Biochemist: This site on phosphopantetheine adenylyltransferase combines a strand with backbone groups to satisfy, a hydrophobic patch to cover and charged residues nearby. How does a minibinder meet all those demands?

The target is MKVGIYPGSFDPITNGHIDIIKRASEIYDRVIVSVMQNPNKNPMFTLGERVALIEQIIQPYSNIEVDCFSGLLIDYAREKGAKVIIKGLRAVSDFEYELQMALMNRKLCPEVETVFLMTNSQYSYLSSSLVKEVAKFKGDVSEFVPEIVLQAMSKKS

The starting binder is DDDDDDDLDIIITVSSNGVEIVVYYYDDDGKKIVVTVEVPPSGDDDDLLFLLKKAYERVKEQLKEDGHDDVAEIFDELFKEILS

A model of the two together, with the target as the first chain:
């Protein structure tokens, strides 16, 4: 039926991302959590590590899978037969930029829609970058990421 | 304090049909209510922010017409945070 893709770097995946995954799983027949490969970034976790962490987190869900991709998002969406690109909304998101991207994707592929799901307010400020920044200065991030992510981050110190 | 924000969900869809906002909330009896507003393109697809703001105002109006001014205020606060 409806297949949605949820793209992101997920470096690492946060409780905010998991909130969106949960909401998407209740709306769509199939959700693909799609890890972006970006060779010009300096990630905390390798692509394989990010995929492995997500694989463990999504195990309770029968309709969610993890994948990775590179290149143009809309080409990937077309290849997967996805009708929906799922994005999260946060209070500190660059929403005007996200609207521009949604407009471009619609012009390139009119059959694909962009859906913005609002996160729980407790996660409205949360990003992977913030988690990494707080952890870099030895702050406690245990409320922002799942336990398996927290353990994986501790091994990177 | 801890239940109000968890009872309101917002979904915004951008498609060839314009902008759609769906709001889910629970009424006083615990029944889940859905408000759906759709604003079609008026021949200017480049102004999605304008269409979004129009949809937002219509959602507020519908919530108030339904007798849910408190939900309309929560929606307004959340939406302004997103646009800030």
């Amino acid at each position: 039926m409806k297949v949605g893709i949820y793209p992101g770097s997920f470096d690492p995946i946060t409780n905010g991302h998991i909130d969106i995954i949960k909401r998407a799983s209740e709306i769509y027949d199939r959700v693909i959590v799609s890890v972006m490969q970006n060779p010009n970034k300096n990630p905390m976790f390798t692509l394989g590590e990010r995929v492995a962490l997500i694989e463990q987190i999504i195990q309770p869900y029968s309709n969610i899978e993890v994948d990775c991709f590179s290149g143009l998002l809309i080409d990937y969406a077309r290849e997967k037969g996805a009708k929906v690109i799922i994005k999260g909304l946060r209070a500190v998101s660059d929403f005007e930029y996200e609207l521009q991207m949604a407009l471009m994707n619609r012009k390139l592929c009119p059959e694909v829609e962009t859906v913005f799901l609002m996160t729980n307010s407790q996660y409205s400020y949360l990003s992977s970058s913030l988690v990494k920044e707080v952890a870099k200065f030895k702050g406690d991030v245990s409320e922002f990421v799942p336990e398996i992510v927290l353990q994986a981050m501790s091994k990177k110190s | 304090d801890d239940d109000d924000d968890d009872d309101l969900d917002i979904i915004i869809t951008v498609s060839s049909n314009g902008v759609e906002i769906v709001v889910y909330y629970y009424d006083d009896d615990g029944k889940k209510i859905v408000v759906t507003v759709e604003v079609p393109p008026s021949g200017d697809d480049d102004d999605l922010l304008f269409l979004l703001k129009k949809a937002y105002e219509r959602v507020k109006e519908q919530l108030k017409e339904d007798g849910h001014d408190d939900v309309a205020e929560i929606f307004d606060e959340l939406f302004k945070e997103i646009l800030s």

Structural biologist: Every structure and outcome here is predicted, not measured. The binder's first strand pairs with target Thr114, Phe116 and Met118, while its helices cover target Leu89, Phe95, Leu99 and Leu103. Binder Asp9 and Asp45 form salt bridges with target Arg23 and Arg106, respectively. Each round is compared with the baseline, the best design so far.

Biochemist: What do the binder substitutions Val14 to Met and Leu48 to Ile do?

Structural biologist: They are predicted to impair binding, so neither stays. On the first strand, Met14 trades target Ala102 for Leu99 and Phe116, and helical Ile48 also reaches target Leu99. However, the bridge to target Arg106 disappears, which may outweigh the new packing.

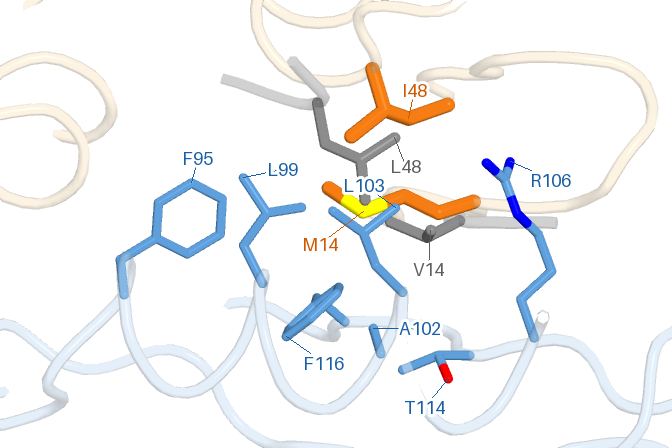
Val14 to Met and Leu48 to Ile near target Leu99, Leu103 and Phe116, with old side chains gray, new ones orange and target residues blue. Throughout, dashed lines are the polar contacts of just the one model drawn; only those that persist from model to model count as bonds in the text.

Biochemist: What about Tyr25 to Glu with Glu81 to Ala?

Structural biologist: Predicted affinity is lower, and the baseline stands. Before and after, position 25 on the second strand has no stable target contact, and helical position 81 only grazes target Ala91. The contacts don't explain the decline.

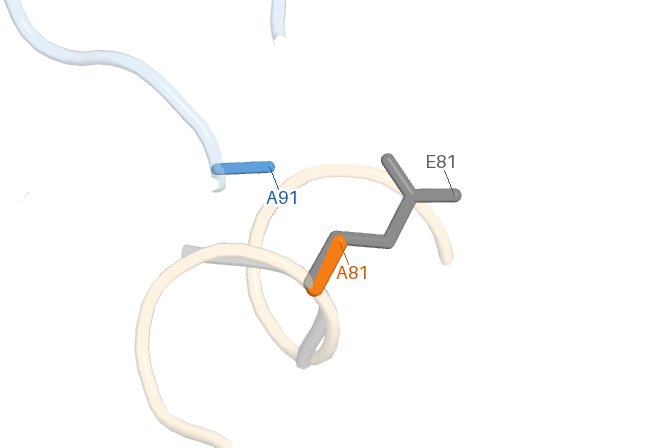
Glu81 to Ala beside target Ala91.

Biochemist: And Pro40 to Leu with Leu48 to Pro?

Structural biologist: That pair underperforms in silico and is dropped. Position 40 stays off the interface. Pro48 keeps target Leu103 and adds Leu99, but the bridge to target Arg106 is lost again. Proline lacks an amide hydrogen and may disturb the first helix.

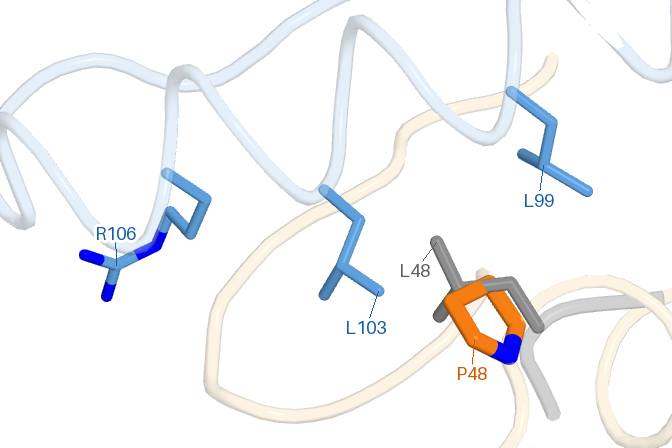
Leu48 to Pro near target Leu99, Leu103 and Arg106.

Biochemist: How do Asp9 to Thr, Leu49 to Met and Ile82 to Leu fare?

Structural biologist: Together they are predicted to improve binding and enter the baseline. Thr9 replaces the salt bridge to target Arg23 with a hydrogen bond and rests against that arginine and target Leu117. Met49 keeps target Glu96 but leaves Leu99, while Leu82 covers the same patch as isoleucine. Binder Leu8 gains a backbone hydrogen bond to target Asn120. A closer strand fit may compensate for losing the bridge to target Arg106 here too.

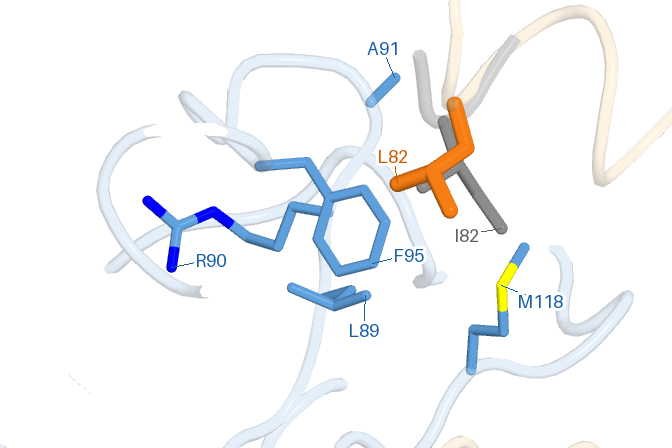
Ile82 to Leu among target Leu89, Phe95 and Met118.

Biochemist: What follows from Thr13 to Val and Tyr26 to Glu?

Structural biologist: They are predicted to be harmless, but aren't adopted. Valine lies against target Val115 as threonine does, suggesting that the hydroxyl is dispensable. Binder position 26 loses only a glancing contact with the target's Glu26.

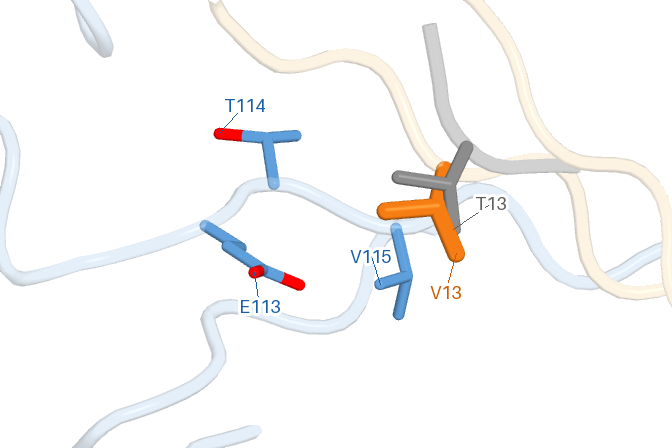
Thr13 to Val beside target Glu113, Thr114 and Val115.

Biochemist: Near the amino terminus, what about Asp4 to Leu and Asp7 to Arg?

Structural biologist: This round is computed to be unfavorable and is discarded. Neither new side chain holds the target, whereas Asp7 brushes target Arg23 and Asn120. Binder Asp5 gains hydrogen bonds to target Ser121, but Leu8 releases target Asn120 and Thr9 leaves target Leu117, suggesting a less secure start to the strand.

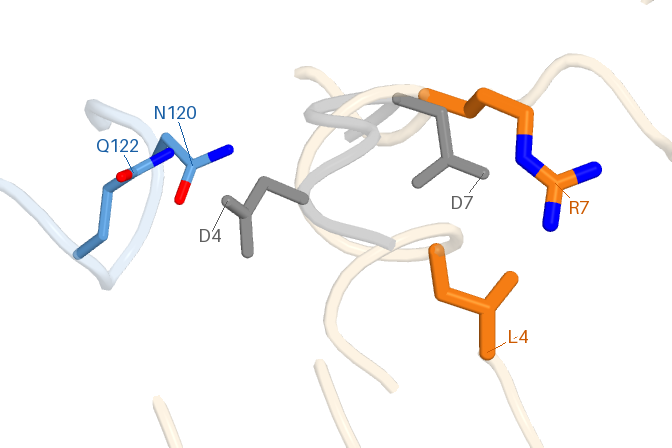
Asp7 to Arg and Asp4 to Leu with target Asn120 and Gln122.

Biochemist: And Val14 to Ile with Lys31 to Leu?

Structural biologist: Predicted affinity is higher, so both carry forward. Ile14 keeps valine's contact with target Leu99, which binder Leu48 now also reaches. Isoleucine adds bulk while retaining the branching that suits strands. Position 31, on the third strand, has no persistent target contact with either residue here, but neither substitution can take sole credit.

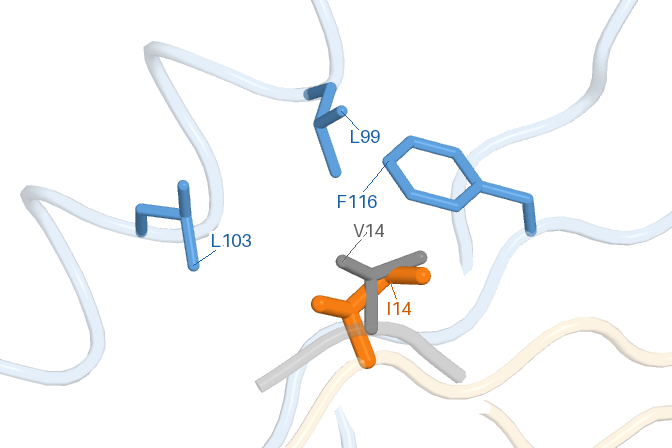
Val14 to Ile near target Leu99, Leu103 and Phe116.

Biochemist: What happens with Tyr26 to Asn and Leu78 to Trp?

Structural biologist: They are predicted to be harmful and are left out. Asn26 loses the light touch on target Glu26. On the second helix, Trp78 adds target Met118 to its contacts with Thr119 and Asn120, but binder Ile10 stops packing against that methionine and Met49 leaves target Phe95. The large ring may crowd its neighbors.

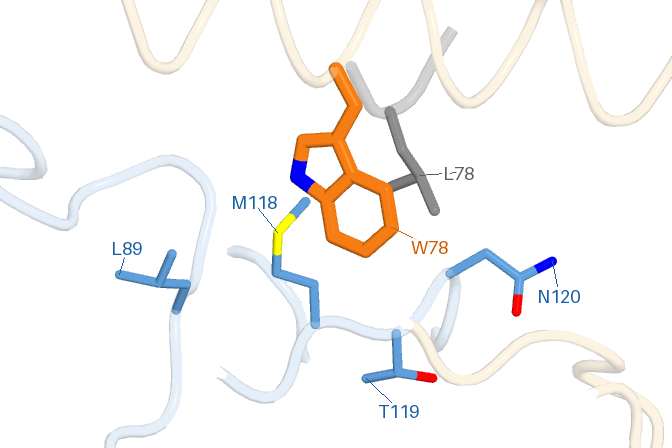
Leu78 to Trp beside target Met118, Thr119 and Asn120.

Biochemist: How about Ile11 to Ala and Pro41 to Asp?

Structural biologist: This variant outperforms the baseline in silico and replaces it. Ala11 largely gives up packing against target Ile27, Val115 and Leu117. However, Asp41 forms a salt bridge with target Arg106 from a previously unengaged loop position, and Ile14 gains backbone pairing with target Thr114 and packing against Ala102 and Phe116. Those gains plausibly outweigh the loss.

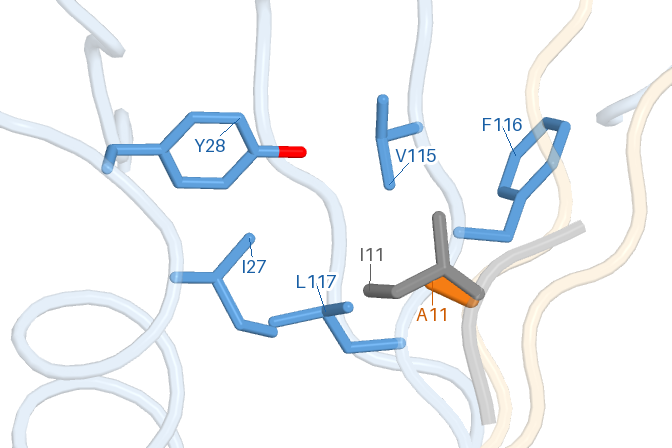
Ile11 to Ala near target Ile27, Val115 and Leu117.

Biochemist: What of Leu8 to Met, Ile10 to Asn and Glu81 to Phe?

Structural biologist: Predicted affinity is far lower, and the baseline stays. The variant cannot be placed reliably, so its contacts are unknown. In the baseline, Leu8 hydrogen-bonds to target Arg23 and Asn120, Glu81 meets target Ala91, and Ile10 both pairs with and lies against target Met118. Polar asparagine there is a plausible culprit, though it isn't isolated.

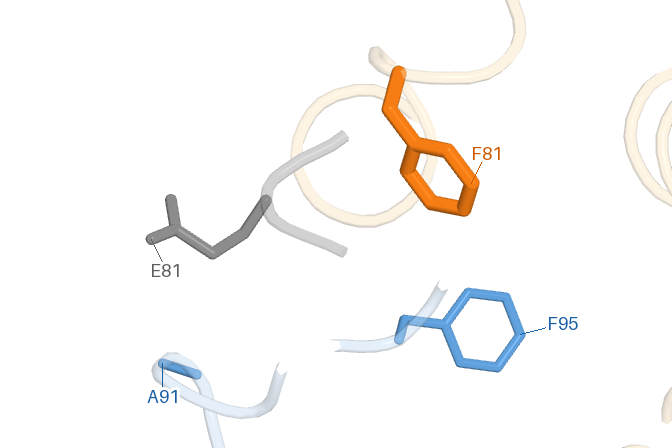
Glu81 to Phe near target Ala91 and Phe95, with the variant laid onto the earlier design's pose.

Biochemist: And Asp6 to Tyr with Thr13 to Tyr?

Structural biologist: Predicted binding is about unchanged, so neither is kept. The backbone hydrogen bond at position 6 moves from target Arg23 to Asn120. Tyr13 leaves target Glu113 and hydrogen-bonds to target Tyr28, but binder Ile12 loses packing against target Phe116, perhaps cancelling the gain.

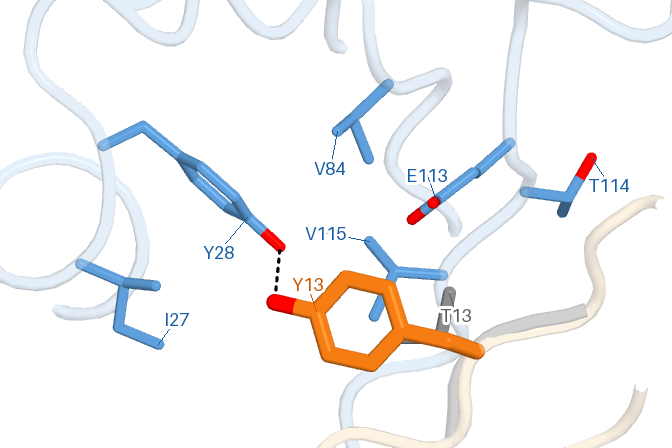
Thr13 to Tyr near target Tyr28, Glu113 and Val115.

Biochemist: In the first helix, what do Leu48 to Ala and Phe50 to Leu do?

Structural biologist: They are computed to be neutral, leaving the baseline in place. Alanine still reaches target Leu103, and position 50 stays off the interface. A large side chain seems unnecessary at position 48.

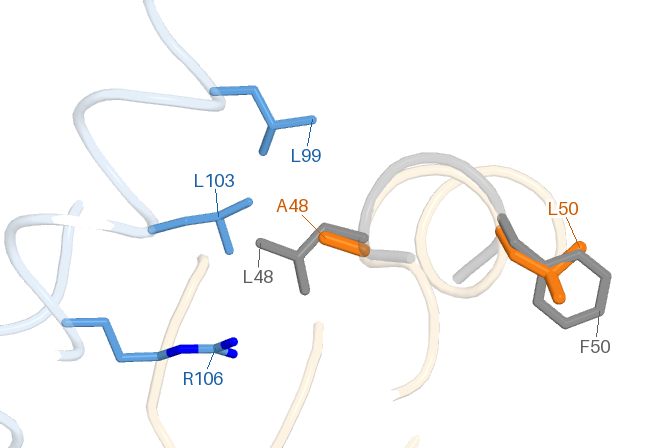
Leu48 to Ala and Phe50 to Leu with target Leu99, Leu103 and Arg106.

Biochemist: What about Asp6 to Ser, Ile12 to Phe and Leu78 to Asn?

Structural biologist: The combination underperforms in silico and is set aside. Ser6 loses the hydrogen bond to target Arg23. Phe12 keeps target Phe116 and reaches Met118, but Asn78 retains only target Asn120, and binder Ile10 loses its packing against target Met118. Poorer hydrophobic coverage may be responsible.

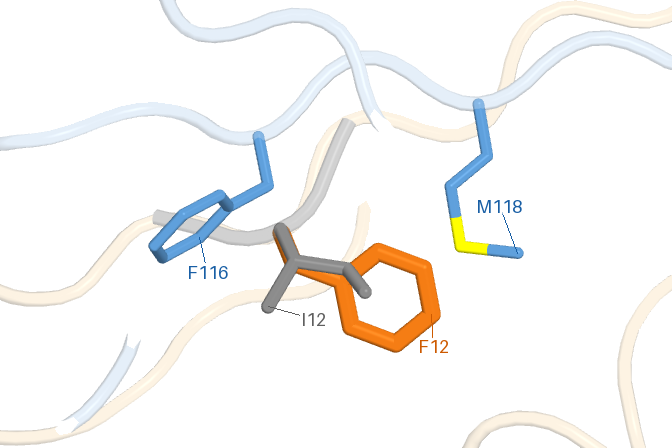
Ile12 to Phe beside target Phe116 and Met118.

Biochemist: And Asp6 to Trp with Leu78 to Met?

Structural biologist: These are predicted to be helpful and join the baseline. Trp6 bonds through its backbone to target Asn120 instead of Arg23. Met78 preserves leucine's contacts with target Met118, Thr119 and Asn120, and its flexible nonpolar chain may fit better than tryptophan or asparagine. Tyr6 makes the same backbone switch in a neutral round, so the contacts leave the gain largely unexplained.

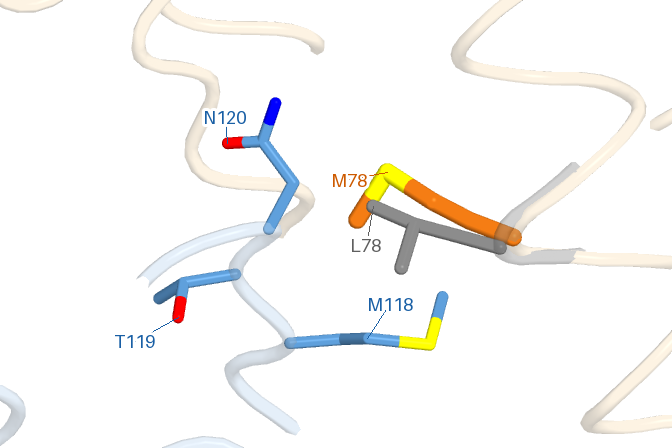
Leu78 to Met beside target Met118, Thr119 and Asn120.

Biochemist: How do Leu31 to Lys and Leu83 to Lys fare?

Structural biologist: They are predicted to impair binding, so both leucines stay. In this baseline, Leu31 rests against target Glu26 and Ile27, and Leu83 against target Phe95. Neither lysine maintains those contacts, probably because a charged side chain prefers water.

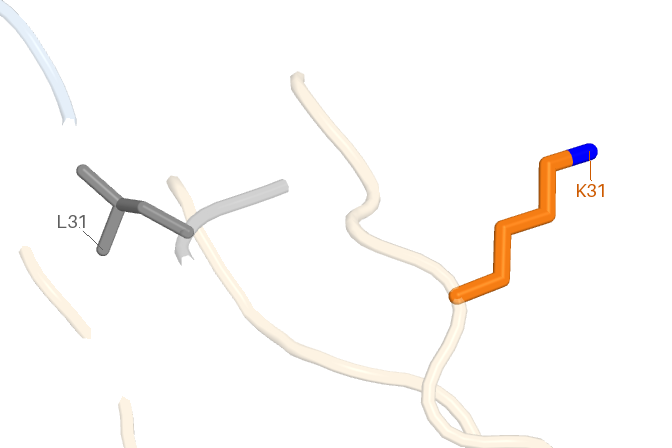
Leu31 to Lys, with the old binder laid onto the new pose and no target residue close enough to draw.

Biochemist: What comes of Leu8 to Tyr, Ile12 to Gln and Leu82 to Ile?

Structural biologist: They are computed to be strongly unfavorable and are rejected. Tyr8 bonds through its backbone to target Arg23 instead of Asn120. Gln12 keeps backbone pairing with target Phe116 but loses the packing, while Ile82 keeps target Phe95 and loses Leu89 and Met118. Isoleucine covers that whole patch in the starting design, so I suspect the polar glutamine more.

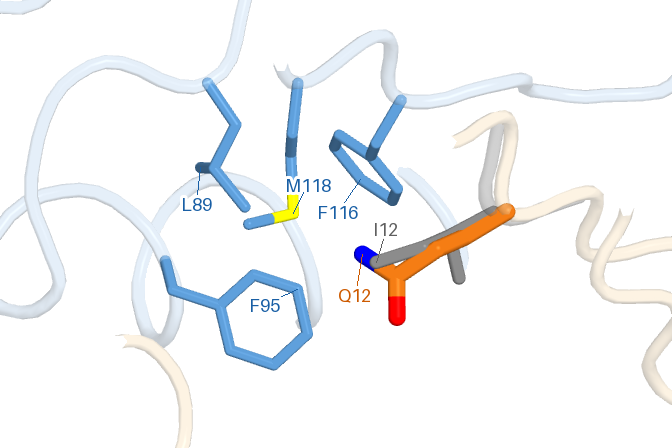
Ile12 to Gln near target Leu89, Phe95, Phe116 and Met118.

Biochemist: And Leu8 to Ile with Gly30 to Arg?

Structural biologist: Predicted affinity is about the same, and the baseline holds. Ile8 adds backbone pairing with target Asn120. In a loop, Arg30 forms a salt bridge with target Glu26, which glycine only skims. The cost of shedding water may offset these polar gains.

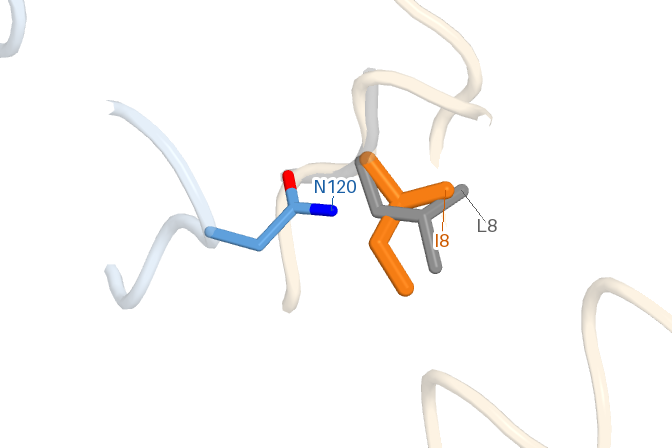
Leu8 to Ile beside target Asn120.

Biochemist: Which design is best overall?

Structural biologist: The one carrying Trp6, Thr9, Ala11, Ile14, Leu31, Asp41, Met49, Met78 and Leu82. It far outperforms the start in silico, with a confidently predicted interface.

Its sequence is DDDDDWDLTIAITISSNGVEIVVYYYDDDGLKIVVTVEVPDSGDDDDLMFLLKKAYERVKEQLKEDGHDDVAEIFDEMFKELLS

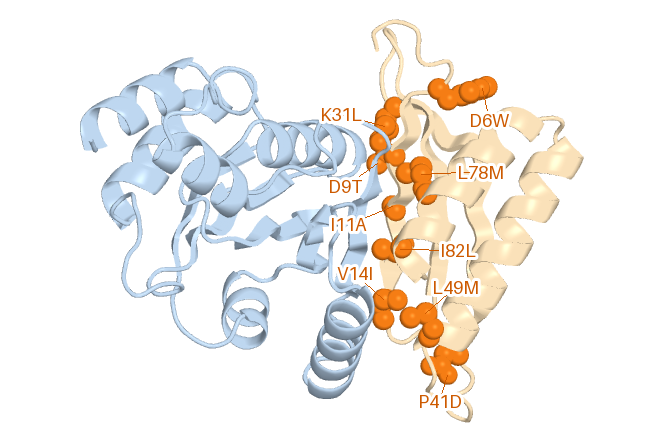
The final complex, with the target pale blue, the binder pale orange and side chains that differ from the start as orange spheres.

Biochemist: So what does this target want from a binder?

Structural biologist: The predictions favor a strand whose positions 10, 12 and 14 pair with target Met118, Phe116 and Thr114, with isoleucines supplying hydrophobic packing. They favor nonpolar helical residues around it: Met78 and Leu82 at target Met118, Leu52 and Leu83 at target Phe95, and Met49 at target Leu99. At the rim, they favor Asp41 opposite target Arg106, Thr9 by target Arg23, Leu31 by target Ile27 and backbone hydrogen bonds to target Asn120.

Binder position 13 appears tolerant, position 48 accepts alanine, and extra polar contacts don't necessarily help. Because the substitutions come in groups, individual preferences remain inferences, but the predictions argue against polar residues at binder positions 10, 12, 78 and 83, large rings at 12 and 78, and proline at 48.